Researcher: The target is GTP pyrophosphokinase from the Terrabacteria group, and the chain shown may be one domain of it.
Target sequence: MINTKLTRKAMVIAYNAHMGQFDKASVPYIYHPIHIAEEMDDEVSCIVALLHDVVEDTSVTFTDLEKEFPKEVIEALKLLTHGDGVNYMEYIENIKSNEIATKVKIGDLKHNMDTSRLDIITDEDLIRKEKYKRSLEILES
Starting nanobody, with each chain numbered sequentially: QVQLVESGGALVQPGGSLRLSCAASGFTVFNNVMRWYRQAPGKEREWVAGMKPRNGKTSYEDSVKGRFTISRDDARNTVYLQMNSLKPEDTAVYYCNVRLLEHYWGQGTQVTVSS

Modelled complex:
Amino acid sequence: MINTKLTRKAMVIAYNAHMGQFDKASVPYIYHPIHIAEEMDDEVSCIVALLHDVVEDTSVTFTDLEKEFPKEVIEALKLLTHGDGVNYMEYIENIKSNEIATKVKIGDLKHNMDTSRLDIITDEDLIRKEKYKRSLEILES
Amino acid sequence: QVQLVESGGALVQPGGSLRLSCAASGFTVFNNVMRWYRQAPGKEREWVAGMKPRNGKTSYEDSVKGRFTISRDDARNTVYLQMNSLKPEDTAVYYCNVRLLEHYWGQGTQVTVSS
Repeated sequence: MINTKLTRKAMVIAYNAHMGQFDKASVPYIYHPIHIAEEMDDEVSCIVALLHDVVEDTSVTFTDLEKEFPKEVIEALKLLTHGDGVNYMEYIENIKSNEIATKVKIGDLKHNMDTSRLDIITDEDLIRKEKYKRSLEILES
Repeated sequence: QVQLVESGGALVQPGGSLRLSCAASGFTVFNNVMRWYRQAPGKEREWVAGMKPRNGKTSYEDSVKGRFTISRDDARNTVYLQMNSLKPEDTAVYYCNVRLLEHYWGQGTQVTVSS
């Protein structure tokens, strides 16, 4: 992972915010944003990857993050945060407007589609994987 | 194993009240964003209410604000939806939801507001 003052700050914030959260396979949730961040090739994309679920899945707010990170980071995070009641495919289309958000979301979708992380693969897991394949086609087009 | 079990759905008259429960296991409601959704026949599943982890900050869909209240009991690992002033348009299957990378759903509980 790219190691800067800001990426370390993002790591600490993400770690504390996701503390006590686990994925469907009982792995600490923080592994997910770290995995994506390790695939990023610049500081801003790494920060955005680390923080991409923090507002959606924790009590941390954009107001909290605006105090610590540049506007470029905040813009990408706002696009990556799926608001309650927002249509999912519309959310994916809006991400296309931002190169950093797109790169991070592609990594997010690929990690989420990795069914080898699951002990048991359900029909619902396979249906969800199809939605993510469609989302990738939109973002990689 | 993650499980969500909704209960408390019933047939009620317009203007009535009902309290739904969601018993959670395999994760803690205190540490996760907990949500209620509903799905009426022939419609898309729609978000109703949410509660943020730890501080318990709540949010509501506009049509239920002031009538519905989401709450949780951390000791019982259970989330509630108190529904007051029920209307026929509230008729739906109600689902509890948590996101653990992916959205996870219970089987739902039927609420019918009688005509």
Every structure and every binding outcome discussed here is a computer prediction, not a measurement.
The first round pairs Asn32Ser in CDR1 with Leu101Met in CDR3. Asn32 only grazes the target's Gln21, while Leu101 rests against the target's Asp23, Tyr29 and His32. Can Asn32Ser + Leu101Met be regarded as beneficial for engagement of the target?

Modeller: No, the pair is predicted to be detrimental, so the starting design remains the template. Ser32 loses the glancing contact. Met101 keeps its three neighbours and adds the target's Asn112 and Arg117, so the contacts don't explain the drop. Methionine's greater flexibility may be a cost.

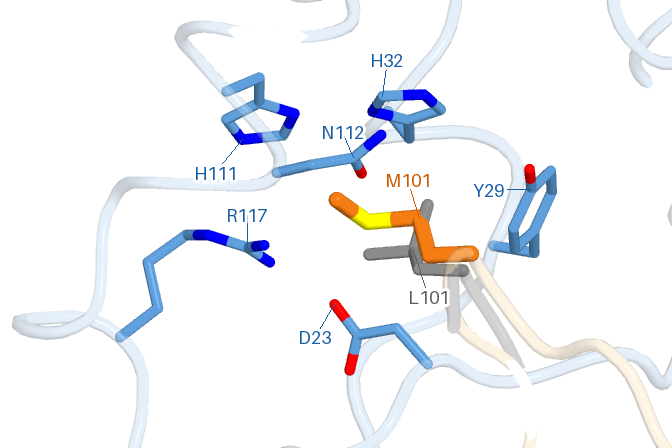
Leu101Met in close-up, with the old side chain gray, the new one orange and the target's Asp23, Tyr29, His32, His111, Asn112 and Arg117 blue. Dashes in these pictures mark polar contacts in a single prediction; a bond that most other predictions lack is treated as absent in the text.

Researcher: Next is Val33Lys + Arg54Leu. Val33, in CDR1, sits against the target's Asp57. Arg54, in CDR2, hydrogen-bonds through its side chain to the backbone of the target's Asn16 and Met19. We are deciding which designs to keep: should this variant bind worse than the template?

Modeller: Yes, it is predicted to bind worse, and the template stands. Lys33 forms a salt bridge with the target's Asp84, but Leu54 merely brushes Ser59. Leucine's side chain cannot hydrogen-bond, and that loss may outweigh the new charge pair, although the round doesn't separate the two mutations.

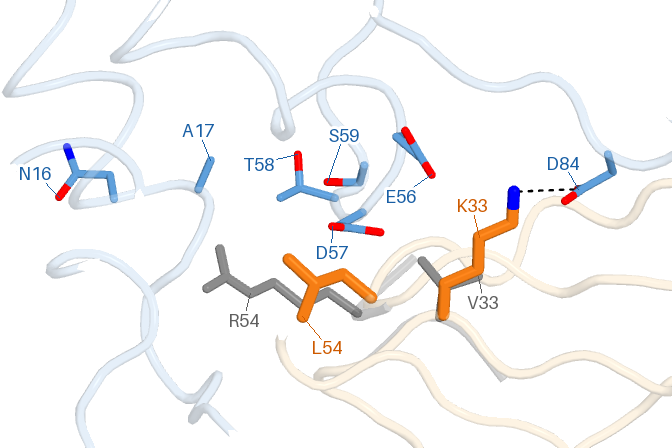
Val33Lys and Arg54Leu, drawn with the target's Asn16, Ala17, Glu56, Asp57, Thr58, Ser59 and Asp84.

Researcher: Now Ser59Thr + Leu101Pro. Ser59, at the edge of CDR2, just reaches the target's Asp84; Leu101 has the Asp23, Tyr29 and His32 contacts already described. Before this goes on the order sheet, does it hurt binding?

Modeller: No, it is predicted to be essentially neutral, which gives no reason to replace the template. Thr59 makes the same light contact with Asp84. Pro101 keeps Asp23 and Tyr29 but gives up His32. A plausible reading is that the His32 contact contributes little here.

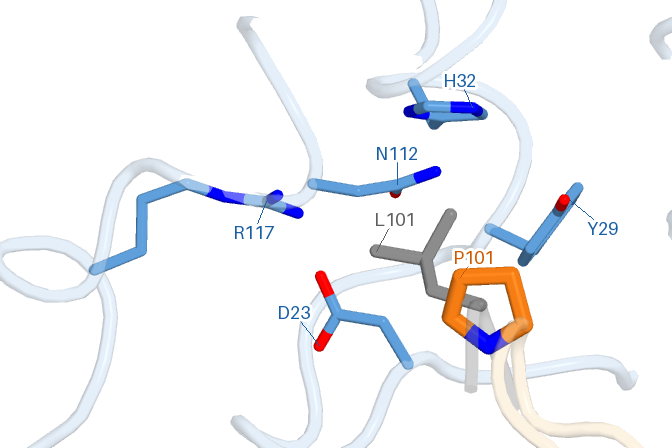
Leu101Pro, drawn with the target's Asp23, Tyr29, His32, Asn112 and Arg117.

Researcher: This round has four mutations: Asn31Tyr + Val33Thr + Leu101Ile + Glu102Ser. Asn31 lies against the target's Gly20, and its backbone hydrogen-bonds to Gln21. Val33 and Leu101 are as before. Glu102, in CDR3, forms a salt bridge with the target's Arg128 and a hydrogen bond with Tyr132, touching both. Would the set compromise the binder's hold?

Modeller: Yes, a weaker hold is predicted, and the template is unchanged. Tyr31 and Ile101 keep the old contacts, and Thr33 hydrogen-bonds to the backbone of Asp57. Ser102 still hydrogen-bonds to Arg128 but loses the salt bridge and Tyr132. Serine has no charge to offer that arginine, which is a likely contributor, though not an isolated one.

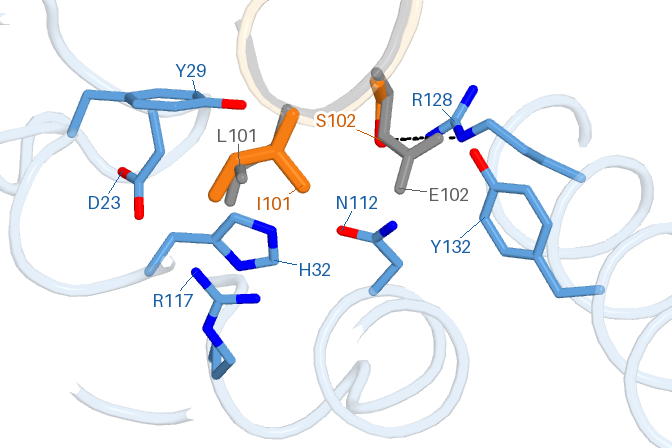
Leu101Ile and Glu102Ser, drawn with the target's Asp23, Tyr29, His32, Asn112, Arg117, Arg128 and Tyr132.

Researcher: Pro53Leu + Leu100Phe comes next. Pro53, in CDR2, leans on the target's Thr58, and Leu100, in CDR3, on the target's Asp23. Can this pair be regarded as beneficial?

Modeller: No, it is predicted to be strongly detrimental, and the template holds. The model cannot place this complex reliably, so there are no new contacts to interpret. Both replacements are bulkier, and one or both may fit poorly.

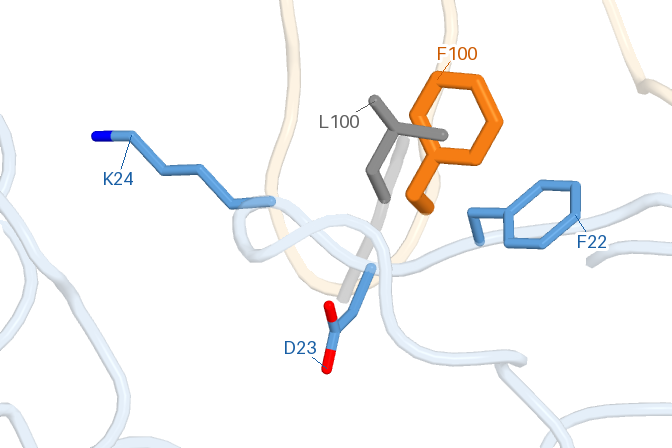
Leu100Phe, drawn with the target's Phe22, Asp23 and Lys24.

Researcher: What about Asn55Tyr + Leu101Phe? Asn55, in CDR2, lightly touches the target's Ser59, and Leu101 still has Asp23, Tyr29 and His32. Should we expect weaker binding than the template's?

Modeller: Yes, weaker binding is predicted, so the template carries on. Tyr55 finds no lasting partner. Phe101 retains all three neighbours and adds the target's His111 and Arg117. The contacts alone don't account for the decline; a large aromatic left without a partner at position 55 may be part of it.

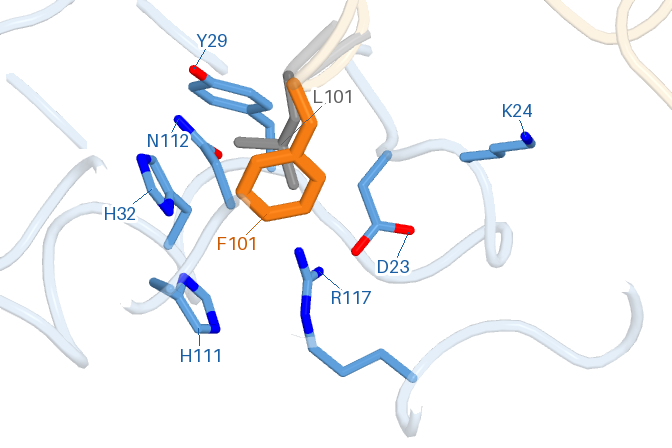
Leu101Phe, drawn with the target's Asp23, Lys24, Tyr29, His32, His111, Asn112 and Arg117.

Researcher: Asn31His + Glu102Asp is next. Asn31 has its Gly20 contact and backbone hydrogen bond to Gln21; Glu102 has its salt bridge to Arg128 and hydrogen bond to Tyr132. Does this pair hurt binding?

Modeller: No, it is predicted to help, and this variant becomes the template. His31 keeps the earlier contacts and adds a side-chain hydrogen bond to the backbone of the target's Met19. Asp102 preserves the negative charge and every listed contact. The extra hydrogen bond is a reasonable explanation, but the mutations weren't separated.

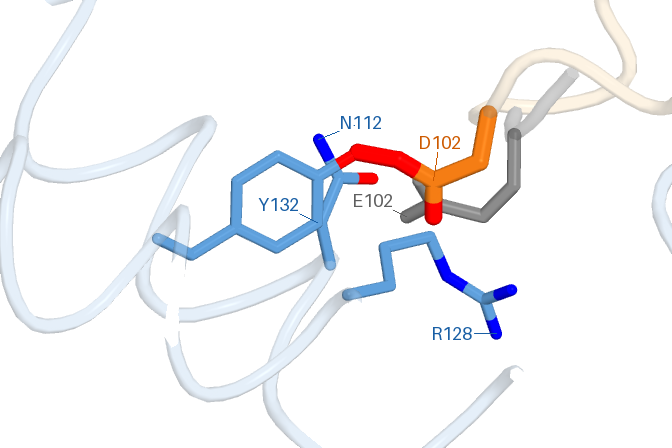
Glu102Asp, drawn with the target's Asn112, Arg128 and Tyr132.

Researcher: On that new template, consider Leu101Phe + His103Gly. Leu101 touches Asp23, Tyr29 and His32, while His103, also in CDR3, has no stable target contact. Would the pair compromise the hold?

Modeller: Unlikely; the hold is predicted to tighten, and the template moves to this variant. Phe101 now rests on the target's Asp23 and Lys24, Gly103 skims Glu124 and Arg128, and Leu100 also reaches Gln21, Tyr29 and Asp57. This happens even though Arg99 loses a salt bridge to Asp53 and Asp102 loses its own to Arg128. An aromatic ring beside Lys24's positive charge may help.

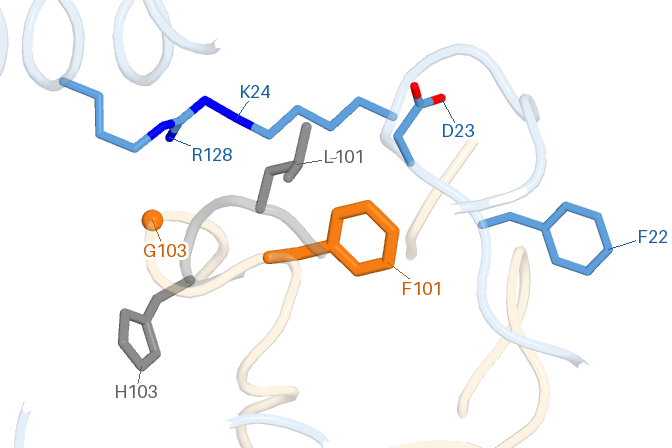
Leu101Phe and His103Gly, with the old binder laid onto the new pose and the target's Phe22, Asp23, Lys24 and Arg128 drawn.

Researcher: Now His31Tyr + Lys52Thr + Arg54Val + Gly103Lys. His31 contacts Met19, Gly20 and Gln21. Lys52, in CDR2, hydrogen-bonds to the backbone of the target's Val55 and Thr58 and lies on Ser59. Arg54 hydrogen-bonds to the backbone of Asn16, Ala17 and Met19, and Gly103 skims Glu124 and Arg128. Is this set beneficial?

Modeller: No, a large loss is predicted, and the template is kept. No trustworthy pose emerges, so new contacts can't be assigned. Replacing Lys52 and Arg54 removes two long, charged hydrogen-bonding side chains, a plausible but unisolated cause.

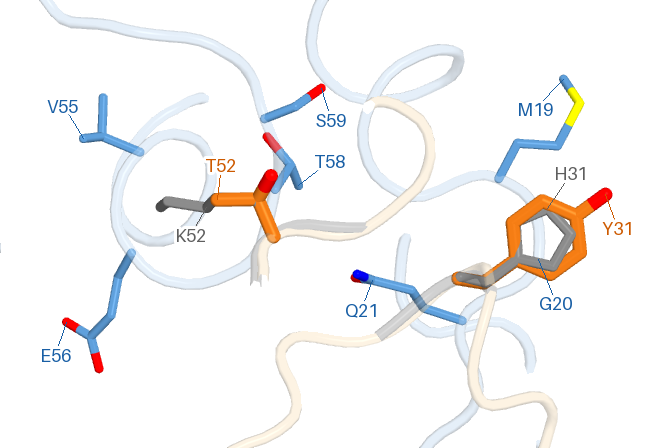
His31Tyr and Lys52Thr, with the variant laid onto the earlier design's pose and the target's Met19, Gly20, Gln21, Val55, Glu56, Thr58 and Ser59 drawn.

Researcher: The next set is Thr28Ile + Phe30Asp + Asn55Ser + Gly103His. Thr28 and Phe30, in CDR1, have no stable target contact; Asn55 and Gly103 have only slight ones. Should it bind worse than the template?

Modeller: Yes, far worse by prediction, so nothing carries forward. None of the four new residues holds a target contact. Elsewhere, Arg35 and Arg99 gain polar contacts with Glu56 and Asp53, while Leu100 loses Tyr29 and Arg54 loses Asn16. That mixed picture doesn't explain so large a fall.

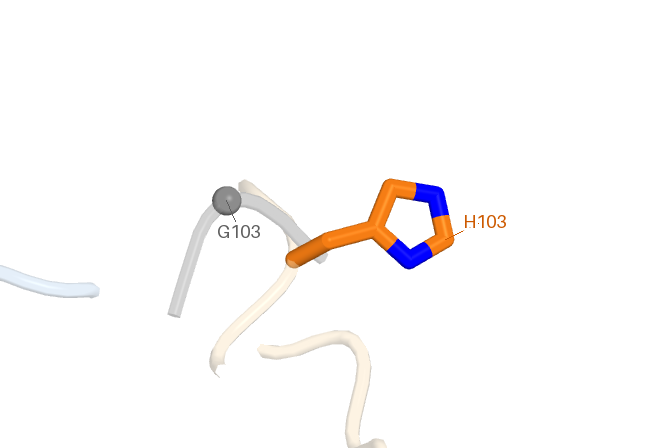
Gly103His, with the old binder laid onto the new pose; no target residue is close enough to be drawn.

Researcher: Arg54Gly + Asn55Asp stays within CDR2. Arg54 has its hydrogen bonds to the backbone of Asn16, Ala17 and Met19, and Asn55 grazes Ser59. Does the pair hurt binding?

Modeller: Yes, binding is predicted to suffer, and the template is retained. Gly54 has no target contact, and Asp55 merely grazes Ser59 as before. With no side chain, glycine cannot replace arginine's hydrogen bonds, which probably matters here.

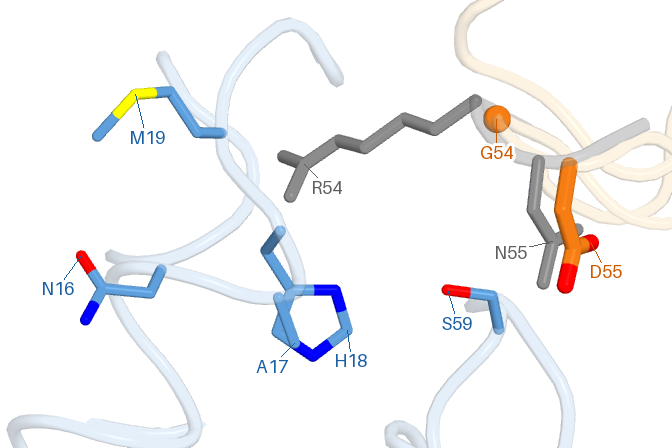
Arg54Gly and Asn55Asp, drawn with the target's Asn16, Ala17, His18, Met19 and Ser59.

Researcher: Suppose Arg54Gly is instead paired with Val29Leu. Val29, in CDR1, doesn't touch the target, and Arg54 has the same hydrogen bonds. Is the hold compromised?

Modeller: Yes, probably, according to the prediction; the template survives. Leu29 makes no contact, and Gly54 again leaves the arginine's partners empty. Asp102 regains contact with Arg128 and a hydrogen bond to Tyr132, apparently too little to compensate.

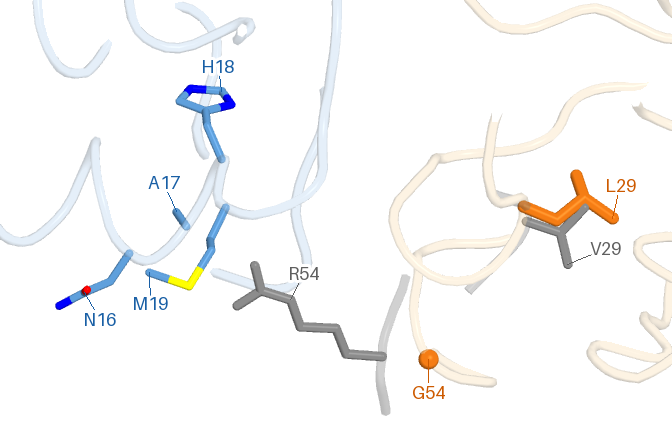
Val29Leu and Arg54Gly, drawn with the target's Asn16, Ala17, His18 and Met19.

Researcher: Arg99Tyr + Tyr104Thr returns to CDR3. Arg99 forms salt bridges with the target's Glu56, Asp57 and Asp84 and hydrogen-bonds to the backbone of His82. Tyr104 rests on Lys24. Can this be beneficial?

Modeller: No, it is predicted to be severely detrimental, and the template stays. Tyr99 touches Glu56 and Asp57 and hydrogen-bonds to Glu56, but Thr104 reaches nothing. Tyrosine carries no positive charge for this acidic patch, the likeliest reason, although losing Tyr104 may add to it.

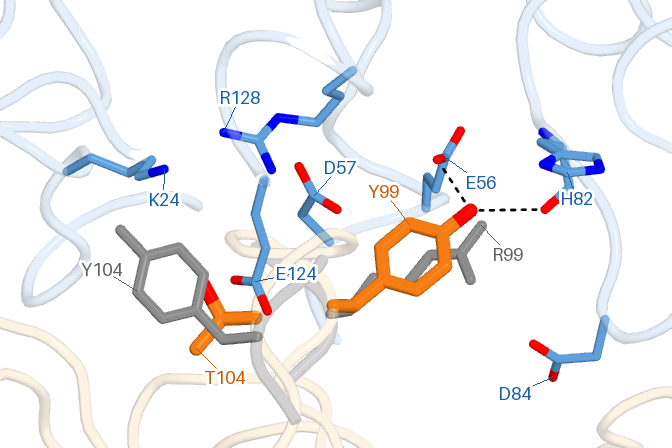
Arg99Tyr and Tyr104Thr, drawn with the target's Lys24, Glu56, Asp57, His82, Asp84, Glu124 and Arg128.

Researcher: Next, Asn55Ser + Phe101Ala. Asn55 grazes Ser59; Phe101 lies on Asp23 and Lys24. Would you expect weaker binding than the template's?

Modeller: Yes, weaker binding is predicted, and the template remains. Ser55 and Ala101 touch the same target residues as their predecessors. Alanine, however, offers much less surface and no ring, which may explain the loss despite new contacts from Leu100 to Phe22 and Asp102 to Arg128 and Tyr132.

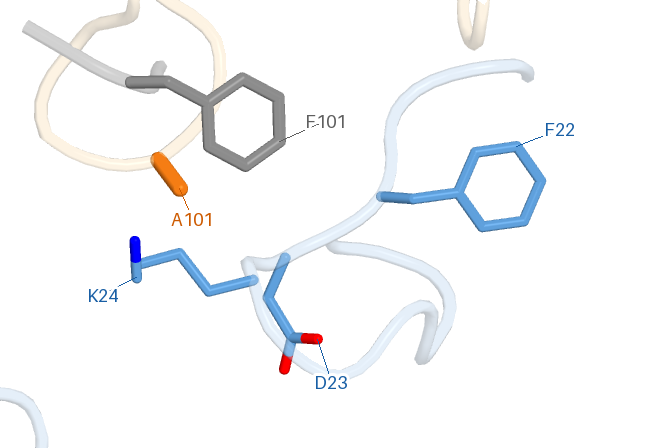
Phe101Ala, drawn with the target's Phe22, Asp23 and Lys24.

Researcher: Now His31Ser + Asn55Arg + Phe101Leu + Tyr104Leu. His31 contacts Met19, Gly20 and Gln21, Asn55 grazes Ser59, Phe101 covers Asp23 and Lys24, and Tyr104 also meets Lys24. Does the set hurt binding?

Modeller: Yes, a loss is predicted, with no change of template. Ser31 drops the Met19 hydrogen bond, Arg55 gains one to the backbone of Ser59, Leu101 keeps both neighbours, and Leu104 swaps Lys24 for a faint touch on Glu124. Replacing aromatic rings near Lys24 with leucines may contribute.

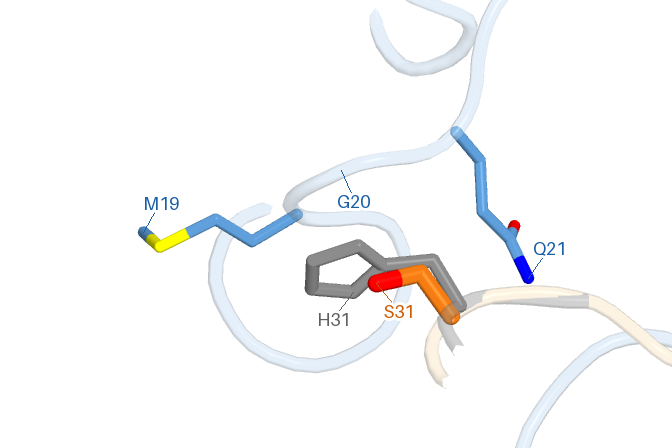
His31Ser, drawn with the target's Met19, Gly20 and Gln21.

Researcher: This one combines Val29Leu + Phe30Gly + Arg54Gly + Asn55Asp. Val29 and Phe30 don't touch the target, Arg54 hydrogen-bonds to the backbone of Asn16, Ala17 and Met19, and Asn55 grazes Ser59. Is the hold compromised?

Modeller: Unlikely; it is predicted to tighten, and this variant becomes the template. None of the four new residues contacts the target. Instead, Arg35 gains a salt bridge with Asp57 and a hydrogen bond to the backbone of Glu56, which may repay the lost arginine contacts. Both smaller sets containing Arg54Gly fared worse, so the gain depends on Phe30Gly or on the combination; the rounds don't say which.

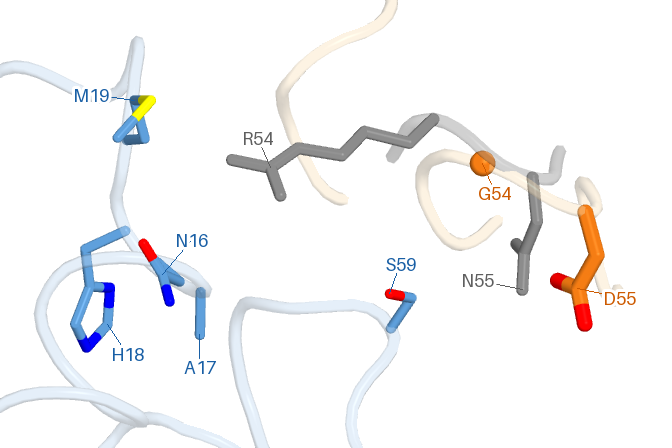
Arg54Gly and Asn55Asp, drawn with the target's Asn16, Ala17, His18, Met19 and Ser59.

Researcher: From that template, take Val33Ile + Arg99Gln + Leu100Ile + Gly103Ser. Val33 touches Asp57. Arg99 pairs with Glu56 and Asp84 and hydrogen-bonds to the backbone of His82. Leu100 meets Gln21, Tyr29 and Asp57, and Gly103 skims Lys24, Glu124 and Arg128. Is it beneficial?

Modeller: No, it is predicted to be heavily detrimental, and the template is unchanged. The pose is too uncertain to assign new contacts. Glutamine is polar but uncharged, so losing Arg99's salt bridges is a plausible contributor.

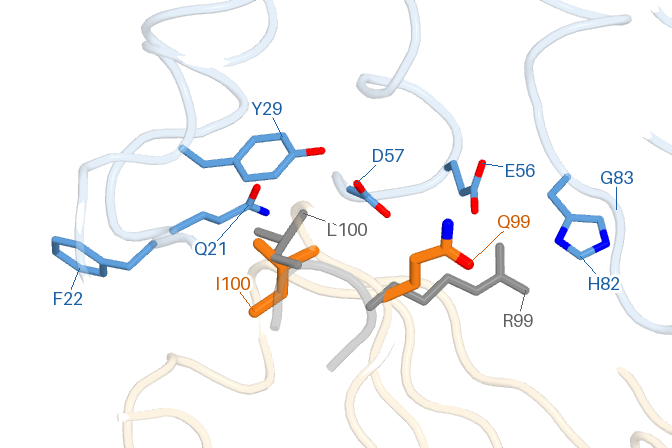
Arg99Gln and Leu100Ile, drawn with the target's Gln21, Phe22, Tyr29, Glu56, Asp57, His82 and Gly83.

Researcher: And Asn32Lys + Arg99Tyr + Leu100Ala + Phe101Tyr? Asn32 grazes Gln21, Phe101 covers Asp23 and Lys24, and Arg99 and Leu100 are as in the previous question. Should it bind worse than the template?

Modeller: Yes, far worse by prediction, leaving the template in place. Again the pose is unreliable, so new contacts are unknown. Losing arginine's charge and much of leucine's greasy surface together may be responsible.

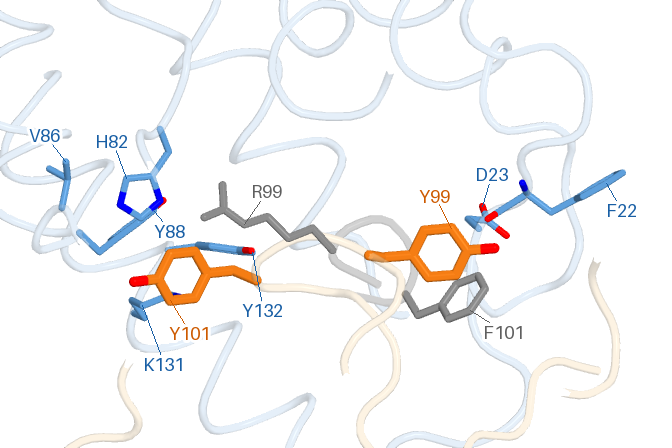
Arg99Tyr and Phe101Tyr, with the variant laid onto the earlier design's pose and the target's Phe22, Asp23, His82, Val86, Tyr88, Lys131 and Tyr132 drawn.

Researcher: Which design finishes as the overall best?

Modeller: The one from the Val29Leu + Phe30Gly + Arg54Gly + Asn55Asp round, which also carries Asn31His, Glu102Asp, Leu101Phe and His103Gly. It is predicted to bind far better than the start.
Final design: QVQLVESGGALVQPGGSLRLSCAASGFTLGHNVMRWYRQAPGKEREWVAGMKPGDGKTSYEDSVKGRFTISRDDARNTVYLQMNSLKPEDTAVYYCNVRLFDGYWGQGTQVTVSS

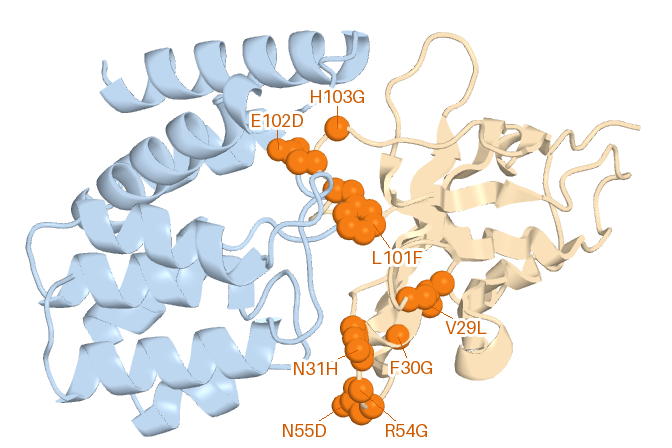
The whole final complex, with the target pale blue, the binder pale orange and the side chains that differ from the start shown as orange spheres.

Researcher: So what does this target want from a binder?

Modeller: The predictions favor positive charge facing the acidic patch of Glu56, Asp57 and Asp84. Arg99 and Arg35 supply it; every replacement of Arg99 did far worse, though always in company, and Arg35 was never varied. Keep Leu100 as well: Phe, Ile and Ala all accompanied large losses.

At 101, the best designs place Phe against Asp23 and Lys24, but its benefit depends on context, since the first Leu101Phe set fell short. At 102, an acid suits Arg128 and Tyr132. At 103, glycine looks safest, as Lys, His and Ser all appeared in far worse sets.

In CDR1, His31 and Val33 are the favored choices beside Gly20 and Asp57. In CDR2, Lys52 and Pro53 serve the Val55 to Thr58 stretch, each tested only within a failing set. Arg54 is expendable only alongside the right partners.

Avoid uncharged residues at 99, altered size or shape at 100, and judging a mutation by its contact list alone: several variants gained contacts and were still predicted to bind worse.